# Mutations in a minibinder against a Reyranella acyl carrier protein

The starting design was a helical minibinder of 77 residues that rested its second and third helices against an acyl carrier protein from Reyranella. All structures and binding outcomes described here were computed rather than measured.

Target: MSIKVTEQGVREIIAGVVERVCTDDLQASEDFYDFGFDSLDHAQILMRIEEVFGVLIAEDDLDDCRSIEAIIEYAARPVGQAC

Starting design: QEELEEIVDEVIEEVLESEEFRAHHHRASDLAIILLVLRLARKKIRQRFGRRPSPSIMRFIYRQVRRKLRERRRRRR

The predicted pose of the binder on its target:
């Protein structure tokens, strides 16, 4: 059973990964690199997202998951359903 | 504690020497390389202990991966 990815859930993960960051300042649509994160921070966030929510982000889509909103949209996409 | 840290360091070195990493990393972005290493390390540690790595273990893994990747990039210069 997968857990639904929410904005608050993603913010809690970011706060736990990057300890000195106040996530209230990070807008949901804001690019992580514009905010000041580097590729190590980005990888930690995505890996933790995978662990907590059971989401697998494809290698080709990693660079597109650069904001809270992008992660939520990625996790909400349909997975090969017939209906 | 210290025994656990040695096991984690050994696992990270195994990941960096694996064919899975070497076959993949030269085409991947910096982000993809780091995430691949972290995913493989977490998998191997989970296999050895049967449990998810704790937050402190994950922070140690991140620190070691960063250090080892920096060392490998320095050799390429």
């Amino acid at each position: 059973m997968s857990i639904k990815v929410t904005e608050q859930g993603v913010r809690e993960i970011i706060a736990g990964v990057v300890e000195r960051v106040c996530t209230d300042d990070l807008q949901a649509s804001e690019d992580f690199y514009d905010f000041g994160f580097d590729s190590l921070d980005h990888a930690q966030i995505l890996m933790r997202i995978e662990e907590v929510f059971g989401v697998l982000i494809a290698e080709d889509d990693l660079d597109d998951c650069r904001s809270i909103e992008a992660i939520i949209e990625y996790a909400a996409r349909p997975v090969g359903q017939a209906c | 504690q210290e025994e656990l840290e040695e096991i984690v360091d050994e696992v990270i070195e195994e990941v960096l020497e694996s064919e899975e990493f070497r076959a993949h990393h030269h085409r991947a972005s910096d982000l993809a390389i780091i995430l691949l290493v972290l995913r493989l390390a977490r998998k191997k540690i989970r296999q050895r202990f049967g449990r998810r790595p704790s937050p402190s273990i994950m922070r140690f893994i991140y620190r070691q991966v960063r250090r080892k990747l920096r060392e490998r990039r320095r050799r390429r210069r």

On helix 2, L31, I34, L35 and L38 covered a largely nonpolar target patch that included L40, A43, M47 and L62. Around it, binder R39, R42 and R66 formed salt bridges with target E50, E51 and D38, while Y62 on helix 3 lay against target Q44. Each mutant was made from the template, the best design up to that point.

## D30E, L35K, R46E and P55Q

Predicted binding improved greatly with D30E, L35K, R46E and P55Q, and this mutant became the template. K35 kept the leucine's contacts with target M47 and L62, reached target L46 and paired with target E50. Lysine plausibly suited this site by combining a hydrocarbon stem with a charged tip. Q55 on helix 3 gained a hydrogen bond to target Q44, while E30 and E46 made no lasting contact. No single mutation could be credited.

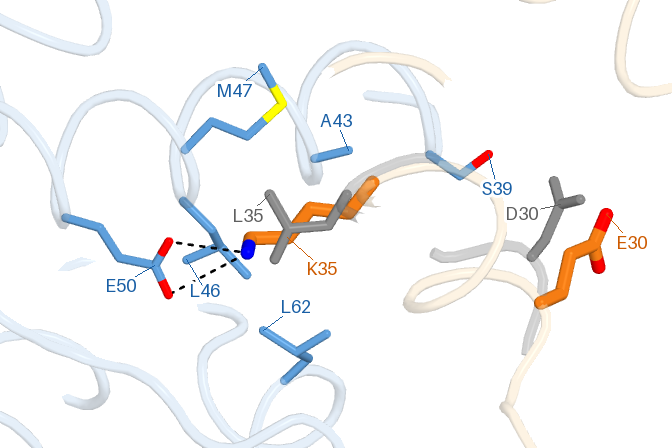
L35K and D30E near target M47, E50 and S39, with old side chains gray, new ones orange and target residues blue. Throughout, dashed lines are the polar contacts of just the one model drawn; the discussion ignores those that don't recur across predictions.

## S29L, L31G, R52K and Q55K

Relative to the template, S29L, L31G, R52K and Q55K sharply lowered predicted affinity and were discarded. The mutant could not be placed reliably on the target. Glycine removed the side chain that had lain against target H42, A43, L62 and D63, a possible cause.

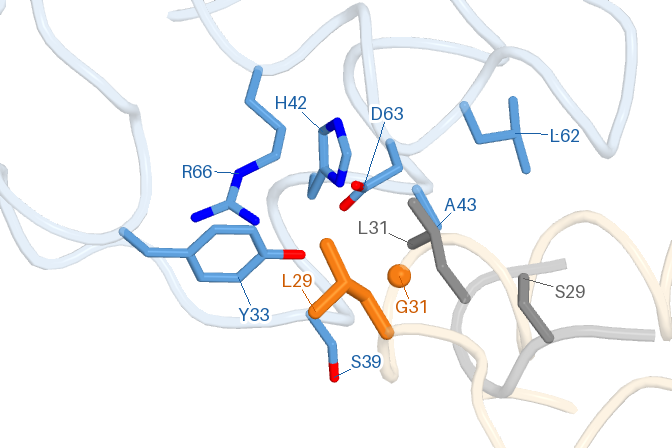
L31G and S29L near target H42, A43, L62 and D63.

## L31I, L38I, M58Q and Y62R

With L31I, L38I, M58Q and Y62R, the binder was predicted to hold the target far less firmly, so the template stood. The binder shifted, I31 lost target D63, I38 lost target L40, and Q58 left target Q44. Whereas the template's Y62 covered target D38, S39 and L40, R62 sat near target R48, where repulsion may have added to the cost.

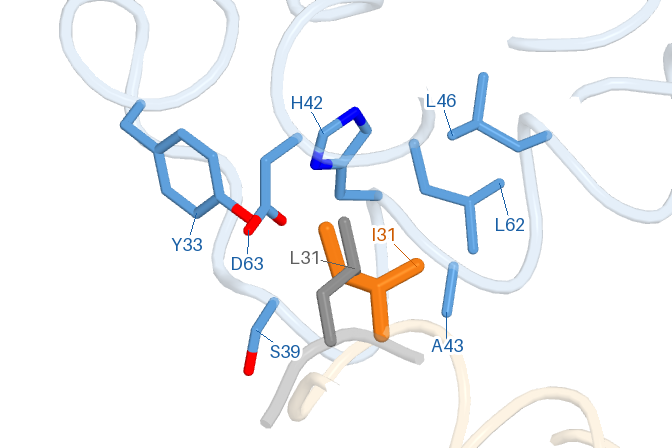
L31I among target H42, A43, L62 and D63.

## Q55E

Predicted affinity was compromised by Q55E, which was not kept. The hydrogen bond to target Q44 disappeared, as did binder M58's contact with that residue. Glutamate resembles glutamine in size but adds a charge and lacks the amide's hydrogen bond donor, suggesting that the neutral amide mattered.

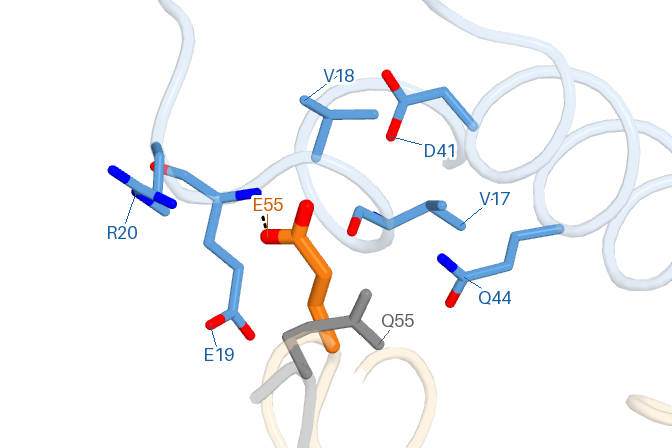
Q55E near target V17 and Q44.

## L31T, L38I, R52K and Y62H

Modelled binding suffered severely with L31T, L38I, R52K and Y62H, and the template remained. T31 made hydrogen bonds to target Y33 and H42 but gave up target L62 and D63. Positions 38 and 62 both lost target L40, and K52 lacked the arginine's salt bridge to target E51. The new polar contacts apparently did not compensate.

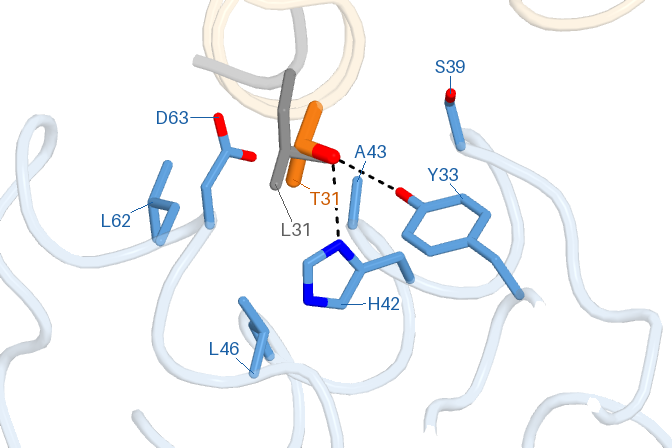
L31T beside target Y33, H42 and A43.

## H24Y, K35N, R39W and M58S

Against the same template, H24Y, K35N, R39W and M58S greatly reduced computed affinity and were dropped. No dependable bound structure emerged. Asparagine, short and neutral, was unlikely to replace K35's reach across target M47 to E50, although the other mutations may have contributed.

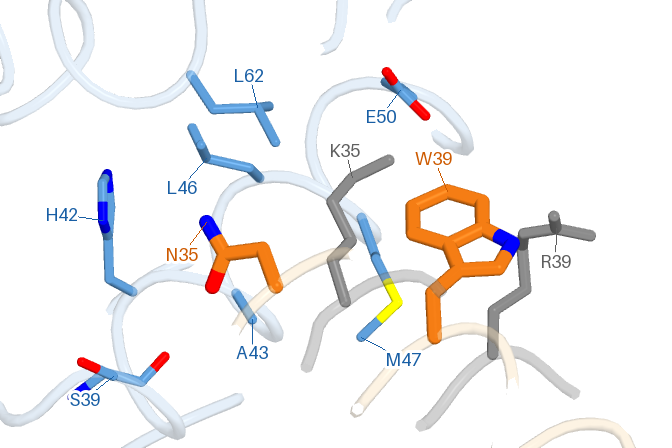
K35N and R39W near target L46, M47 and E50.

## L31H, I34T, R39I and Y62L

Carrying L31H, I34T, R39I and Y62L, the binder was expected to grip much more weakly, and none was retained. Its placement was too uncertain to assign contacts. A more polar helix 2 and the loss of the ring over target L40 were both plausible causes.

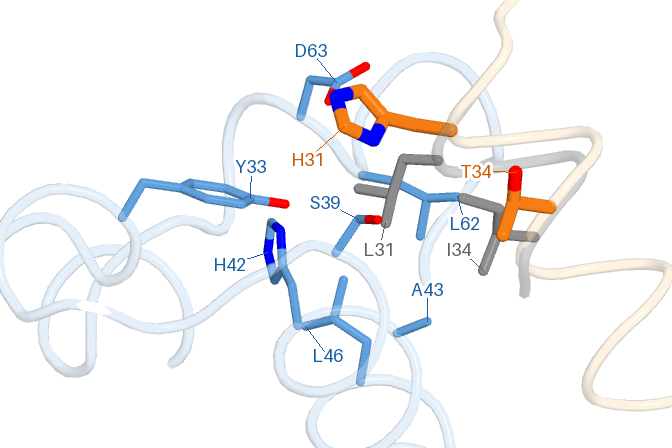
L31H and I34T, laid onto the template's pose, near target S39, H42 and A43.

## L36R

Predicted affinity improved with L36R, which entered the template. The leucine on helix 2 had made no persistent contact, whereas arginine formed a salt bridge with target E59. Binder R39 also settled against target M47, although Y62 lost its hydrogen bond to target S39. The gain probably came from recruiting an idle position to the target's acidic rim.

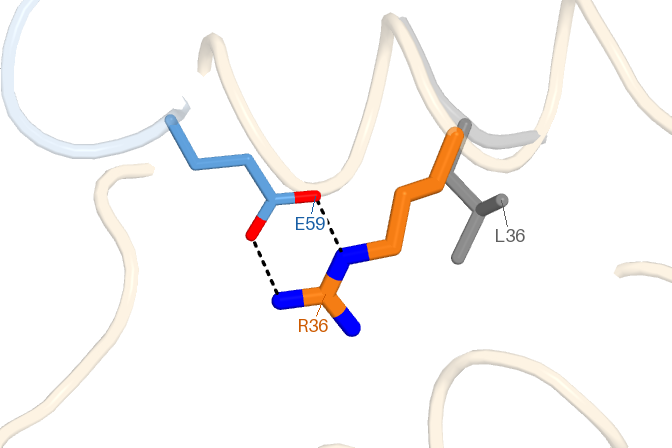
L36R beside target E59.

## S18T

Computed binding was essentially unaffected by S18T, which was not adopted. Neither serine nor threonine at this helix 1 position engaged the target, consistent with a conservative change outside the interface.

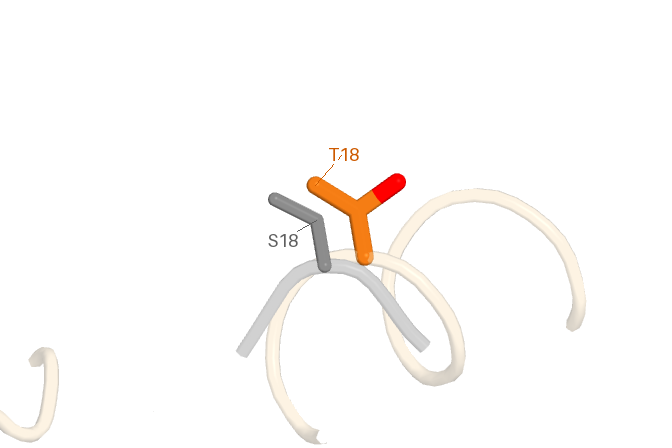
S18T, with no target residue near enough to draw.

## I34V and Y62G

With the template as the baseline, I34V and Y62G lowered predicted affinity and were set aside. V34 on helix 2 gained contact with target L40 and A43, but G62 only grazed the target where tyrosine had covered D38, S39 and L40. The valine's packing seemingly could not replace the ring.

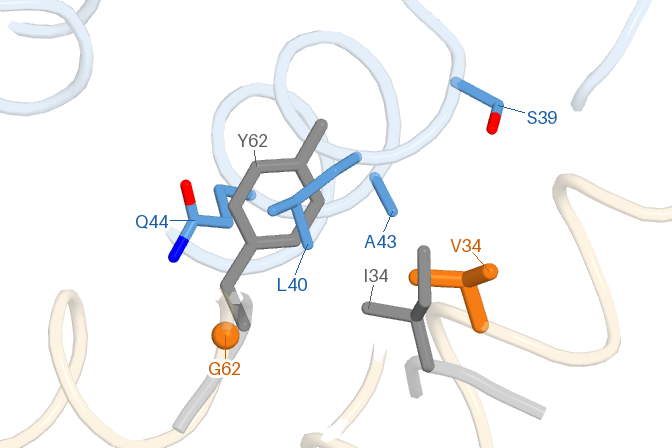
Y62G and I34V near target L40, A43 and Q44, with the old binder laid onto the new pose.

## R22E, L31G, R42E and M58L

With R22E, L31G, R42E and M58L, the modelled hold was far weaker, and the template was unchanged. R22 on helix 1 and R42 on helix 2 had paired with target E59 and E51. Both salt bridges vanished, the binder moved, and G31 merely brushed target Q44. Charge reversal near these acids probably compounded the loss of the leucine.

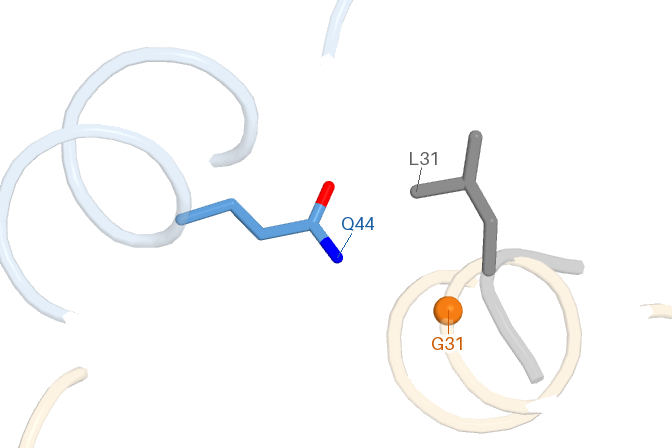
L31G near target Q44, with the old binder laid onto the new pose.

## A23E and I34V

Predicted affinity was about unaltered by A23E and I34V, and neither was carried forward. Position 23 stayed clear of the target, and valine, like isoleucine, only skimmed target S39 and A43. This tolerance pointed to Y62G as the costly member of the earlier pair.

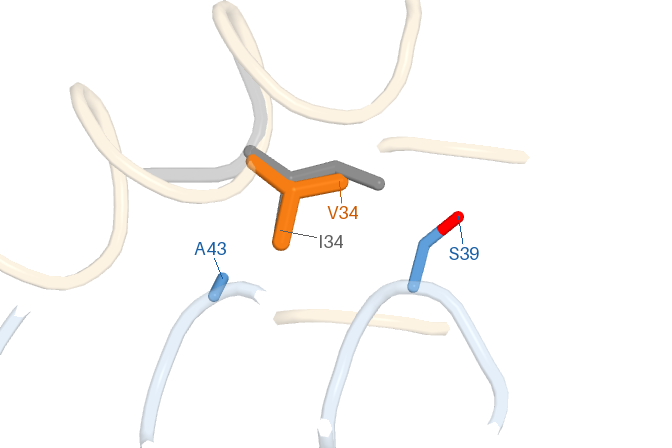
I34V near target S39 and A43.

## R22F, L31Q, R42Y and R52L

Computed binding deteriorated greatly with R22F, L31Q, R42Y and R52L, so they were rejected. The binder shifted, and none of the new side chains kept a stable contact. The uncharged replacements forfeited salt bridges to target E59 and E51, while polar Q31 left the leucine's site around target A43 and L62.

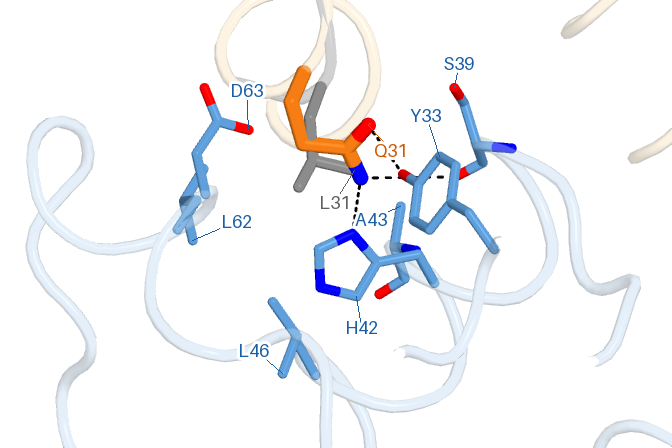
L31Q with target H42, A43, L62 and D63.

## Y62G and R63A

Compared with the template, Y62G and R63A reduced expected affinity and were not kept. R63 on helix 3 had not engaged the target, and alanine only grazed target L40. Removal of the tyrosine's packing over target D38, S39 and L40 was again the likelier explanation.

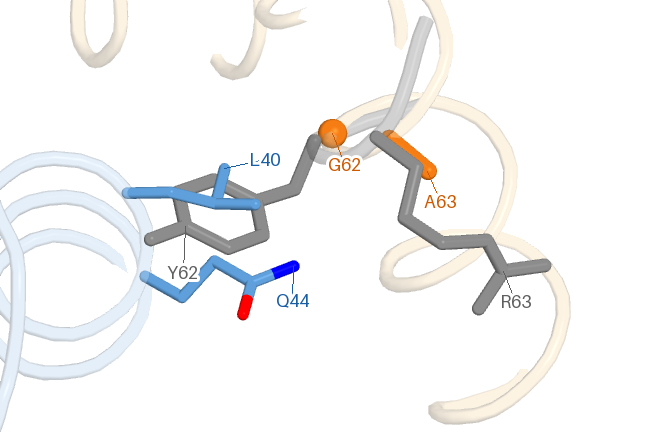
Y62G and R63A near target L40 and Q44, with the old binder laid onto the new pose.

## S29R

With S29R, the binder was predicted to hold less firmly, and serine stayed. This loop residue had made a hydrogen bond to target D63. Arginine found no steady partner, and binder L31 also lost target D63. A short hydroxyl side chain apparently fitted better here than a long one of complementary charge.

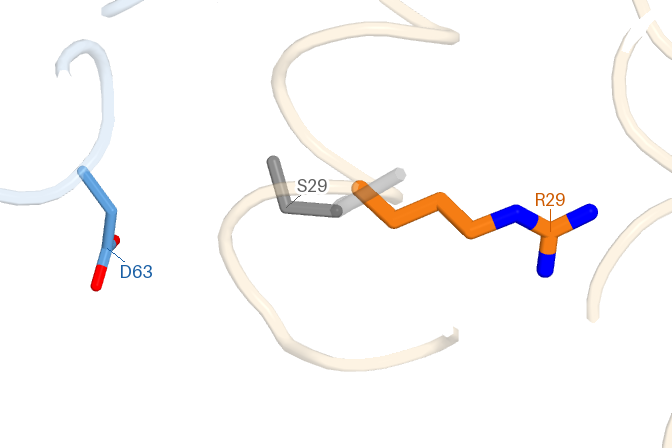
S29R near target D63.

## E5V and K44R

Modelled affinity improved with E5V and K44R, and both joined the template. Neither position, on helices 1 and 2 respectively, made steady contact with the target before or after, so the contacts did not explain the gain.

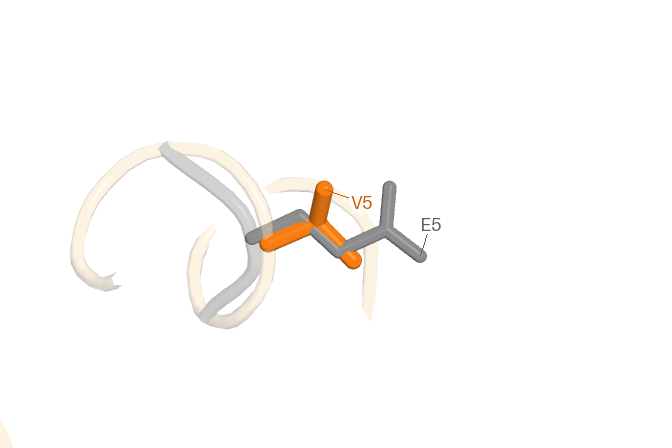
E5V, with no target residue near enough to draw.

## I34V and Y62G revisited

On the updated template, predicted binding suffered heavily with I34V and Y62G, which were again discarded. V34 met target L40 and A43 as before, and the tyrosine's packing was lost. This time binder R52 also parted from target E51, and binder Q55 and M58 from target Q44, which may explain the larger penalty.

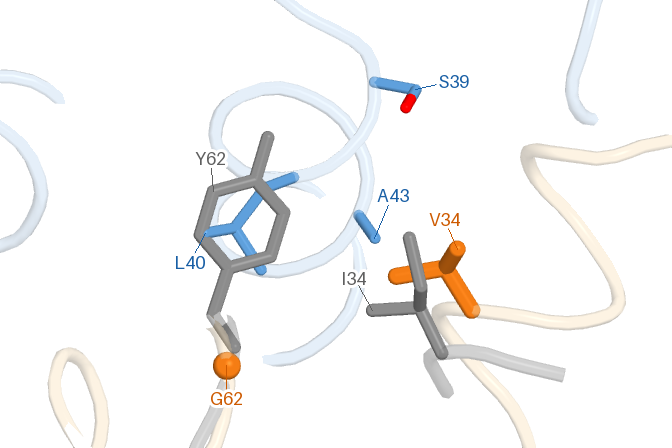
Y62G and I34V near target S39, L40 and A43, with the old binder laid onto the new pose.

## The final design and the target's preferences

The best design carried E5V, D30E, L35K, L36R, K44R, R46E and P55Q. It had a confidently modelled interface and was predicted to bind far better than the start.

Final design: QEELVEIVDEVIEEVLESEEFRAHHHRASELAIIKRVLRLARKRIEQRFGRRPSQSIMRFIYRQVRRKLRERRRRRR

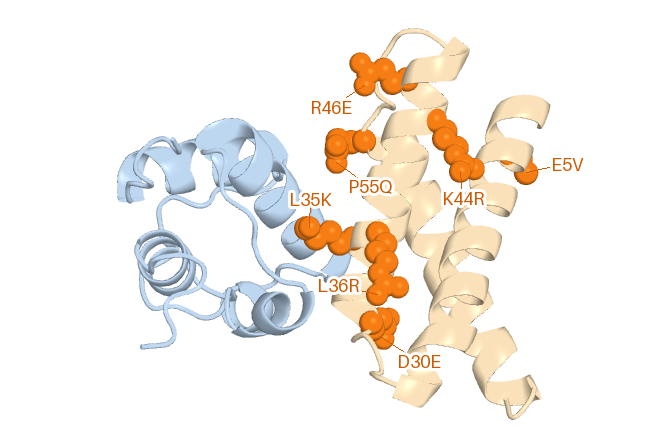
The final complex, with the target pale blue, the binder pale orange and the mutated side chains as orange spheres.

The predictions favored a packed core, with binder L31 against target H42, A43 and L62, binder L38 against target L40 and M47, and binder Y62 over target D38 to L40. Every mutant altering these positions fared worse, although none changed one alone. At the core's edge, the favored designs used K35 to span target M47 and E50.

Around the core, the predictions favored arginines facing acids, with binder R22 and R36 at target E59, and binder R42 and R52 at target E51. They also favored neutral hydrogen bonding partners, namely a small S29 for target D63 and the amide of Q55 for target Q44. Position 34 tolerated valine. The changes they argued against were shrinking, reshaping or adding polarity to the core, removing or reversing the positive charges opposite target E51 and E59, and placing arginine at binder position 29 or glutamate at 55.